# Designing a nanobody against aldoxime dehydratase

Our target was aldoxime dehydratase from Pseudomonadota: MVRGHDNLTLIRSGQDWVEAGEEERALYFNEMLPPLQDGMDFLRDEGQALGCYSNRFVRNIDLDGNLLDIAYDIGHWRSLDKLERWAESHPTHLRIFTTFFRVIGGLSKLRLYHEVSVSDGSQQLFEYLNCHPQTGMLRDAVP

The starting nanobody, numbered sequentially like the target: QVQLQESGGGLVQAGGSLRLSCAASGNIRFIRYMGWYRQAPGKEREFVAAINRAGITDYADSVKGRFTISRDNAKNTVYLQMNSLKPEDTAVYYCASWWPQYWGQGTQVTVSS

Folding the sequences together gives this model.
Amino acid sequence: MVRGHDNLTLIRSGQDWVEAGEEERALYFNEMLPPLQDGMDFLRDEGQALGCYSNRFVRNIDLDGNLLDIAYDIGHWRSLDKLERWAESHPTHLRIFTTFFRVIGGLSKLRLYHEVSVSDGSQQLFEYLNCHPQTGMLRDAVP
Amino acid sequence: QVQLQESGGGLVQAGGSLRLSCAASGNIRFIRYMGWYRQAPGKEREFVAAINRAGITDYADSVKGRFTISRDNAKNTVYLQMNSLKPEDTAVYYCASWWPQYWGQGTQVTVSS
């Protein structure tokens, strides 16, 4: 069991193209998604050094297992400050920013959203079973 | 609520210059990105320039080398310096923010030959 710490930050960033036409879908899949996927893969694989405990990019499915037109990434960060530093200046996020900002003026049905939560350590408890000591929040655990 | 207020539009001769301003007010603590779009009559709105809080900039190819975006953090204001203006730059210029997203009301820029 790992006790949490103050300022633990959860972010969920999503894309919803349920109502998008073919032109907006093409903008999403051909232009927006590649730099987004690269950035999410970077956080998953190398984000620990920047304060990203975990990051997962997922696609929603229905009860029968069919893909829905909704995706999001979800990540836990050591603090809001660490998340903001990555977002403001790291090359992987700058590529996402420049691409998204170029195309969002032409979007009407594609939805983009962000949800950010910061929690007190007293509201957190994490359980790691059979995990490497550097897994997730175990890296910052104190006895 | 955030409000974005543009100013500085007007009529200018080709080859001239204008500076647009966009002042942000209200609950602005969380605004990360600001920029400019423009829309000419009968055309789709297009990206012009953007700047983040760290001062990183990006420009549309059609304005690179002629337009400069900058910010004054103390005044929460973003500027667009437009030099070597062409009739093709005639449009309503909108200030926008991202993360979160807000739009200004627009300011007319008219470039005459």

Everything said here about binding was inferred from computed structures, and nothing was measured.

## Round 1

We began in CDR1 with R29F + R32G, and predicted binding improved greatly. The starting nanobody had no reliable placement on the target, but this variant did, and it became the current lead. F29 made no lasting contact and G32 only grazed target F97, so the gain may have come from removing long, charged side chains or reshaping the loop.

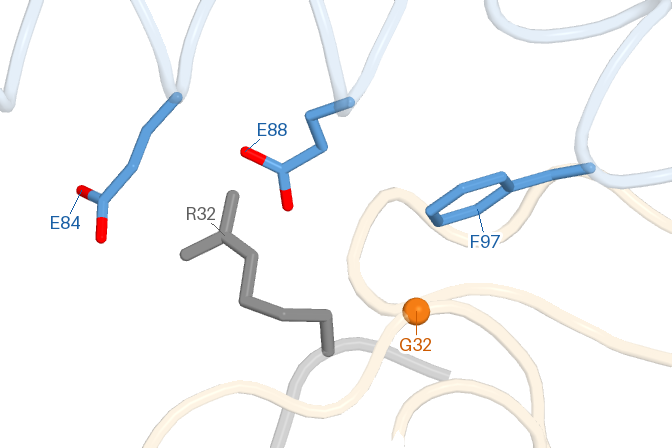
R32G near target E84, E88 and F97, with the old side chain in gray, the new in orange and target residues in blue. Here and below, any dashes link polar atoms that lie close in one sampled model; the text goes by what most predictions agree on, which may be fewer bonds.

## Round 2

F30H + D58A + W99P touched every CDR, and predicted binding fell sharply. H30 still rested against target E84, but alanine gave up D58's salt bridge to target R102. Proline lost W99's packing on target F97 and its hydrogen bond to H114. The nanobody shifted, and its framework Y37 lost hydrogen bonds to the target backbone at R102 and G105.

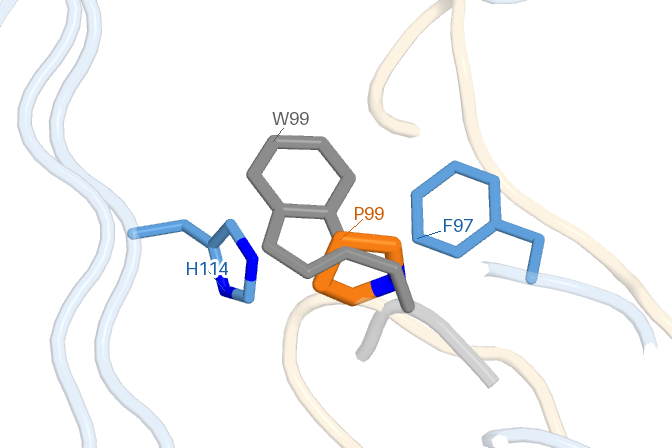
W99P beside target F97 and H114.

## Round 3

With Y33M + G35R in CDR1, predicted binding was greatly reduced. No reliable placement remained. In the current lead, Y33 lay against target F97 and F101, and G35 brushed F101. A bulky, charged arginine plausibly fitted that aromatic surface poorly, though losing the tyrosine ring may also have mattered.

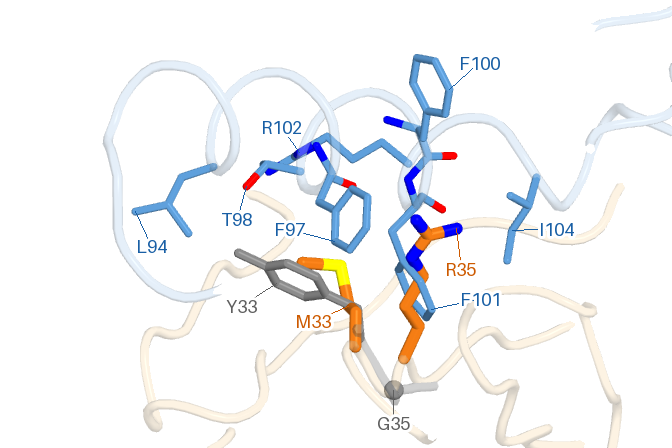
Y33M + G35R laid onto the earlier pose, near target F97, F100 and F101.

## Round 4

G35E in CDR1 came with R53F + A54L in CDR2, and predicted binding again dropped steeply. The complex could not be modelled with confidence. Phenylalanine could not reproduce R53's salt bridge to target E88, which A54 also grazed, and glutamate would have put a charge beside target F101. Either could have contributed.

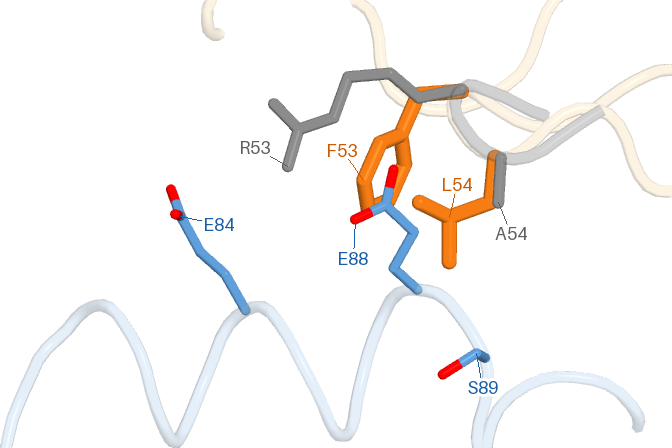
R53F + A54L laid onto the earlier pose, near target E84, E88 and S89.

## Round 5

Pairing the CDR1 and CDR2 replacements F30N + N52K brought a large reduction in predicted binding. There was no dependable pose to inspect. Previously, F30 had leaned on target E84 and N52 had hydrogen-bonded to the backbone of E88. Lysine was perhaps too long to take over from the short amide.

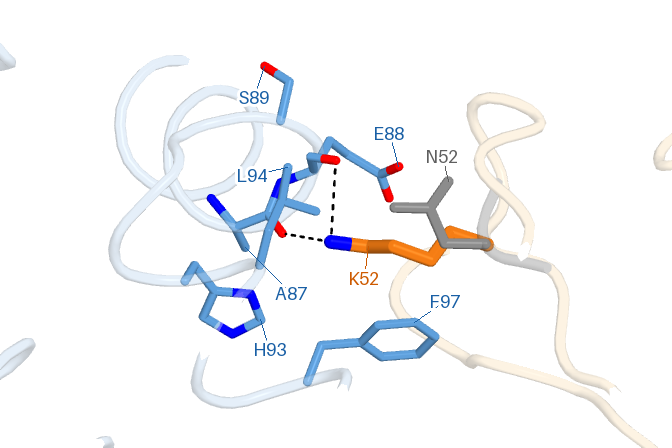
N52K among target A87, E88, L94 and F97.

## Round 6

G35L + A54F + A96I enlarged a residue in each CDR, and predicted binding was reduced. L35 now pressed on target F101 and F54 on E88, but I96 lost alanine's contact with F101. The binder's Y37 also lost its hydrogen bonds to target R102 and G105, and W99 its bond to H114. The extra bulk probably kept the nanobody from seating closely.

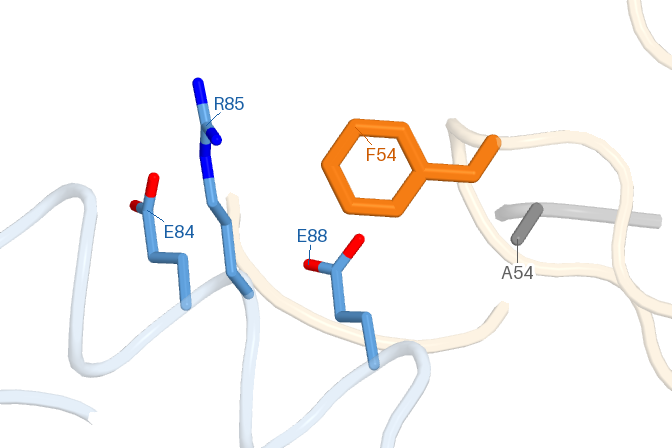
A54F near target E84, R85 and E88.

## Round 7

Predicted binding was much reduced by A54K + I56L in CDR2. Lysine lay against target E88 without forming a salt bridge, and leucine kept the contact with L94. Farther away, the binder's A96 and W98 lost packing on target F101 and F97, respectively. The local contacts did not explain so large a drop.

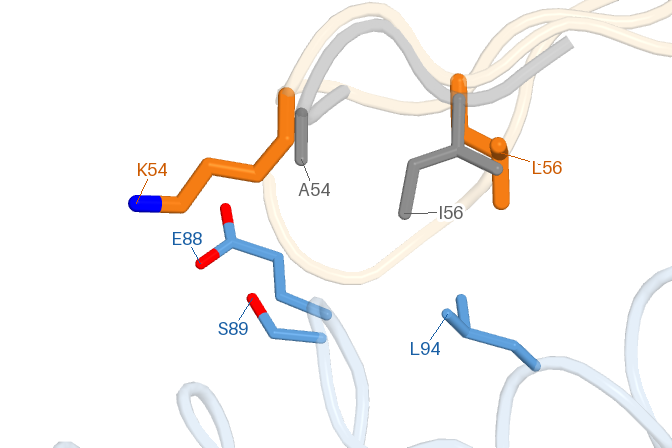
I56L + A54K beside target E88, S89 and L94.

## Round 8

Next came Y33T in CDR1 with W98G + Q101V in CDR3, and predicted binding improved. T33 kept tyrosine's contacts with target F97 and F101. Glycine gave up W98's broad hydrophobic packing, while valine settled against target I104, which glutamine had only skimmed.

The binder's A50 and N52 now reached target F97, and W99 reached S13, although the R53 salt bridge to target E88 and W99's hydrogen bond to H114 were lost. Removing the large ring may have let its neighbors fit better. This became the current lead.

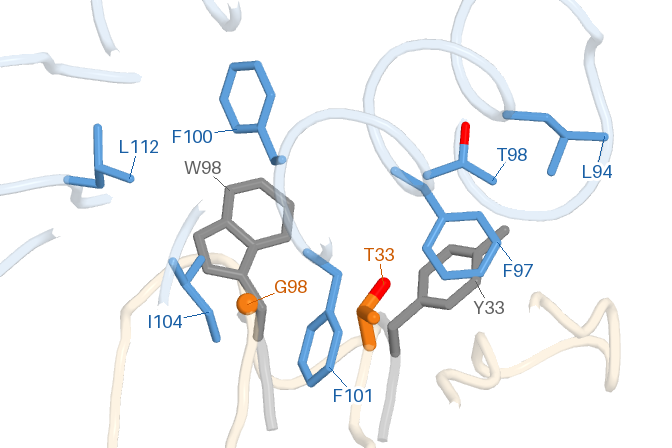
W98G + Y33T near target F97, F100, F101, I104 and L112.

## Round 9

F30Y + N52L + A54N, across CDR1 and CDR2, reduced predicted binding. Y30 lost phenylalanine's contact with target V116. Leucine reached target L94 and T98 but could not make N52's hydrogen bond to the E88 backbone, which N54 took over. That apparently did not compensate, as the binder's T33 and A50 left target F97 and R53 lost a salt bridge to E84.

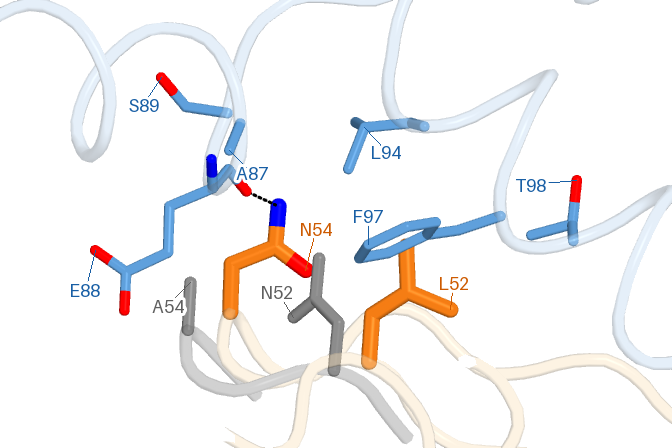
N52L + A54N near target E88, L94, F97 and T98.

## Round 10

When F30I + T33Y changed CDR1, predicted binding improved. Isoleucine made no stable contact where phenylalanine had touched target V116. The restored tyrosine met target F97 and F101, just as threonine had. Its ring may have suited those aromatic partners better, but the contacts did not settle which replacement helped. Both went into the current lead.

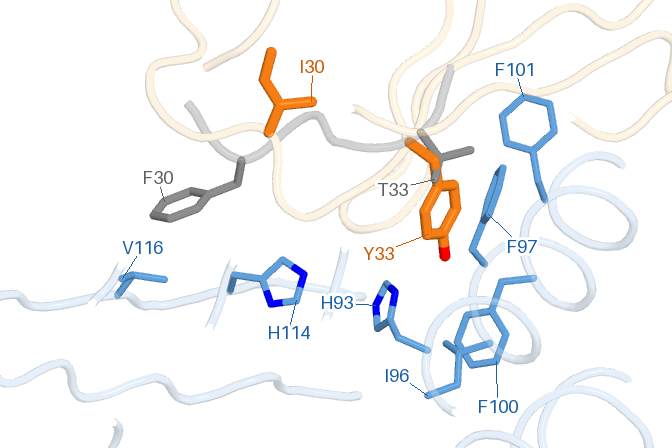
T33Y + F30I near target F97, F101, H114 and V116.

## Round 11

The reversions Y33T + V101Q, in CDR1 and CDR3, left predicted binding reduced. Threonine again kept the contacts with target F97 and F101. Glutamine exchanged valine's packing on target I104 for a hydrogen bond to the L110 backbone. That suggested a preference for nonpolar contact here, although the smaller residue at binder position 33 may have shared the cost.

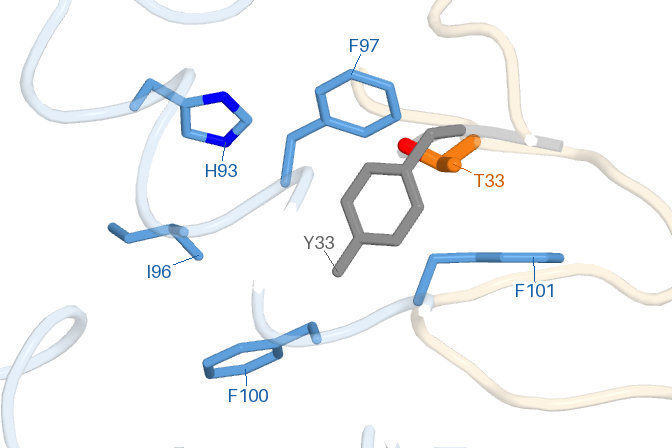
Y33T beside target F97, F100 and F101.

## Round 12

A steep loss of predicted binding followed I31S + V101E, also in CDR1 and CDR3. Serine abandoned I31's packing on target L83 and A87, and glutamate left I104 to hydrogen-bond with H114. The binder's I30 picked up target L83 and H114, but Y37 lost its bonds to R102 and G105. Polar side chains seemed poor substitutes on these hydrophobic patches.

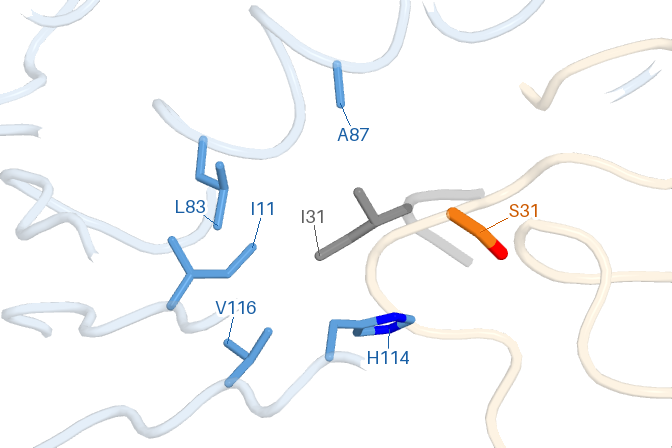
I31S near target L83, A87 and H114.

## Round 13

N52L in CDR2 joined S97D in CDR3, and predicted binding was strongly reduced. Leucine packed against target L94 and F97 but again forfeited the hydrogen bond to the E88 backbone. Serine had grazed target F101 and I104, whereas aspartate held no contact, perhaps because charge was unwelcome there. The binder's Y37 once more lost its bonds to target R102 and G105.

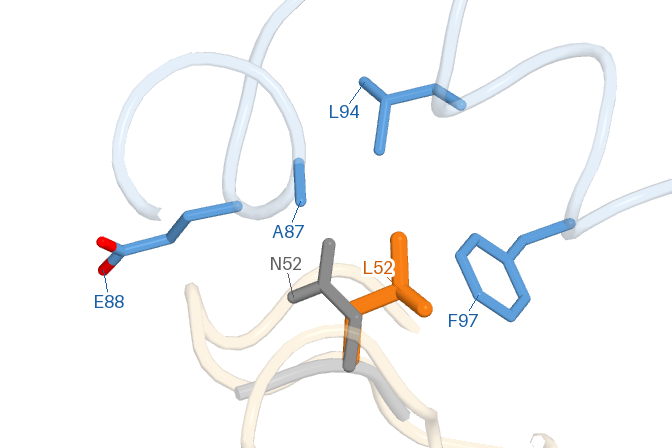
N52L among target A87, E88, L94 and F97.

## Round 14

A50G + G98S were small changes in CDR2 and CDR3, yet predicted binding fell heavily. Without its methyl group, binder position 50 lost target F97 and only brushed F101. Serine gained packing on F101, while the neighboring W99 traded target S13 and Q15 for F97 and a hydrogen bond to H114. The fit appeared sensitive to even slight changes in size.

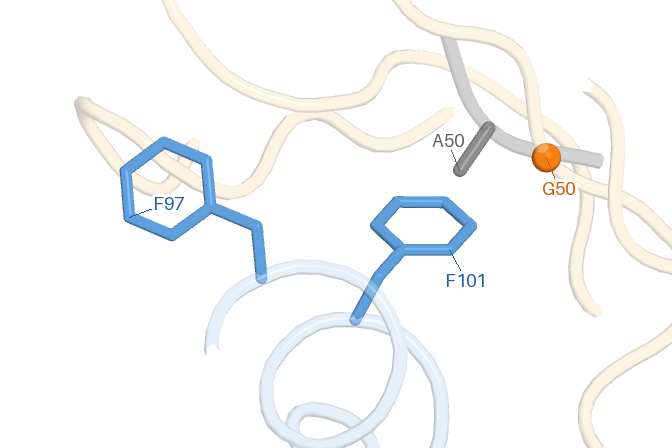
A50G beside target F97 and F101.

## Round 15

G35R + D58Y + P100A spanned the three CDRs and greatly reduced predicted binding. The model offered no trustworthy placement. Arginine again took a position close to target F101, and tyrosine could not supply the salt bridge of D58, which had paired with target R102 and packed on T98. P100 had only skimmed target L112 and H114, but its rigidity may have supported the loop.

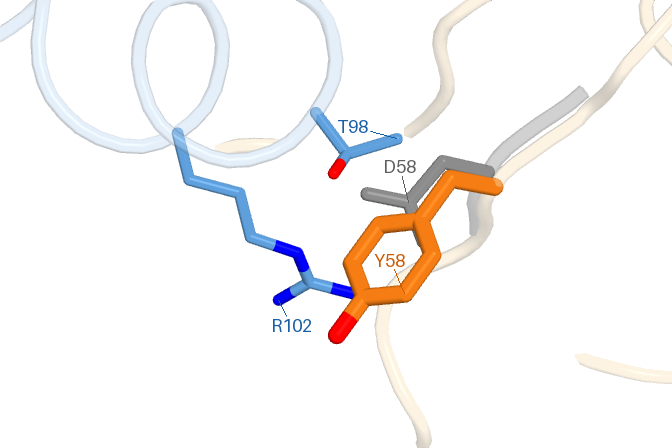
D58Y laid onto the earlier pose, beside target T98 and R102.

## What the predictions favored

The best design came from round 10 and carried R29F + F30I + R32G + W98G + Q101V. Its interface was confidently modelled, with predicted binding greatly improved over the start.

Its sequence: QVQLQESGGGLVQAGGSLRLSCAASGNIFIIGYMGWYRQAPGKEREFVAAINRAGITDYADSVKGRFTISRDNAKNTVYLQMNSLKPEDTAVYYCASGWPVYWGQGTQVTVSS

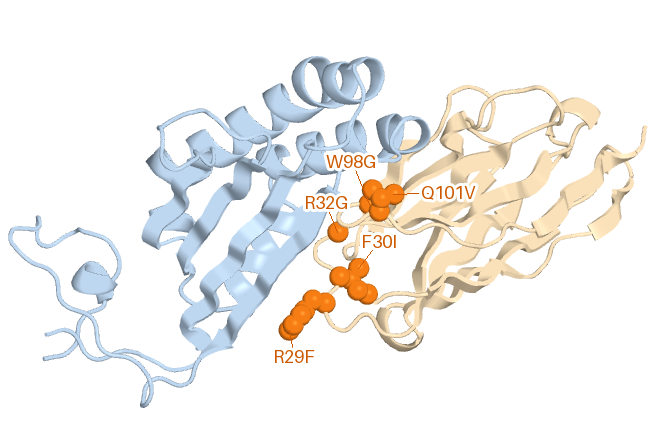
The whole final complex, with the target in pale blue, the binder in pale orange and side chains that differ from the start as orange spheres.

Because replacements always came in groups, these preferences remained inferences. The predictions favored close, largely nonpolar coverage of target F97, F101 and I104, supplied by the binder's Y33, F47, A50, A96, V101 and W103. Around that patch, binder I31 covered target L83 and A87, and I56 covered L94. The large ring of W99 spanned target S13, Q15, L36, F100 and L112 through H114.

The favored polar residues had specific partners. Binder R53 paired with target E84 and E88, and D58 with R102. N52 hydrogen-bonded to the target backbone at E88, and framework Y37 did so at F101, R102 and G105.

The predictions also favored staying small at binder positions 35, 54 and 98. They argued against placing charge beside the hydrophobic patch, removing the salt bridges, or gaining local packing at the expense of the hydrogen bonds from N52 and Y37.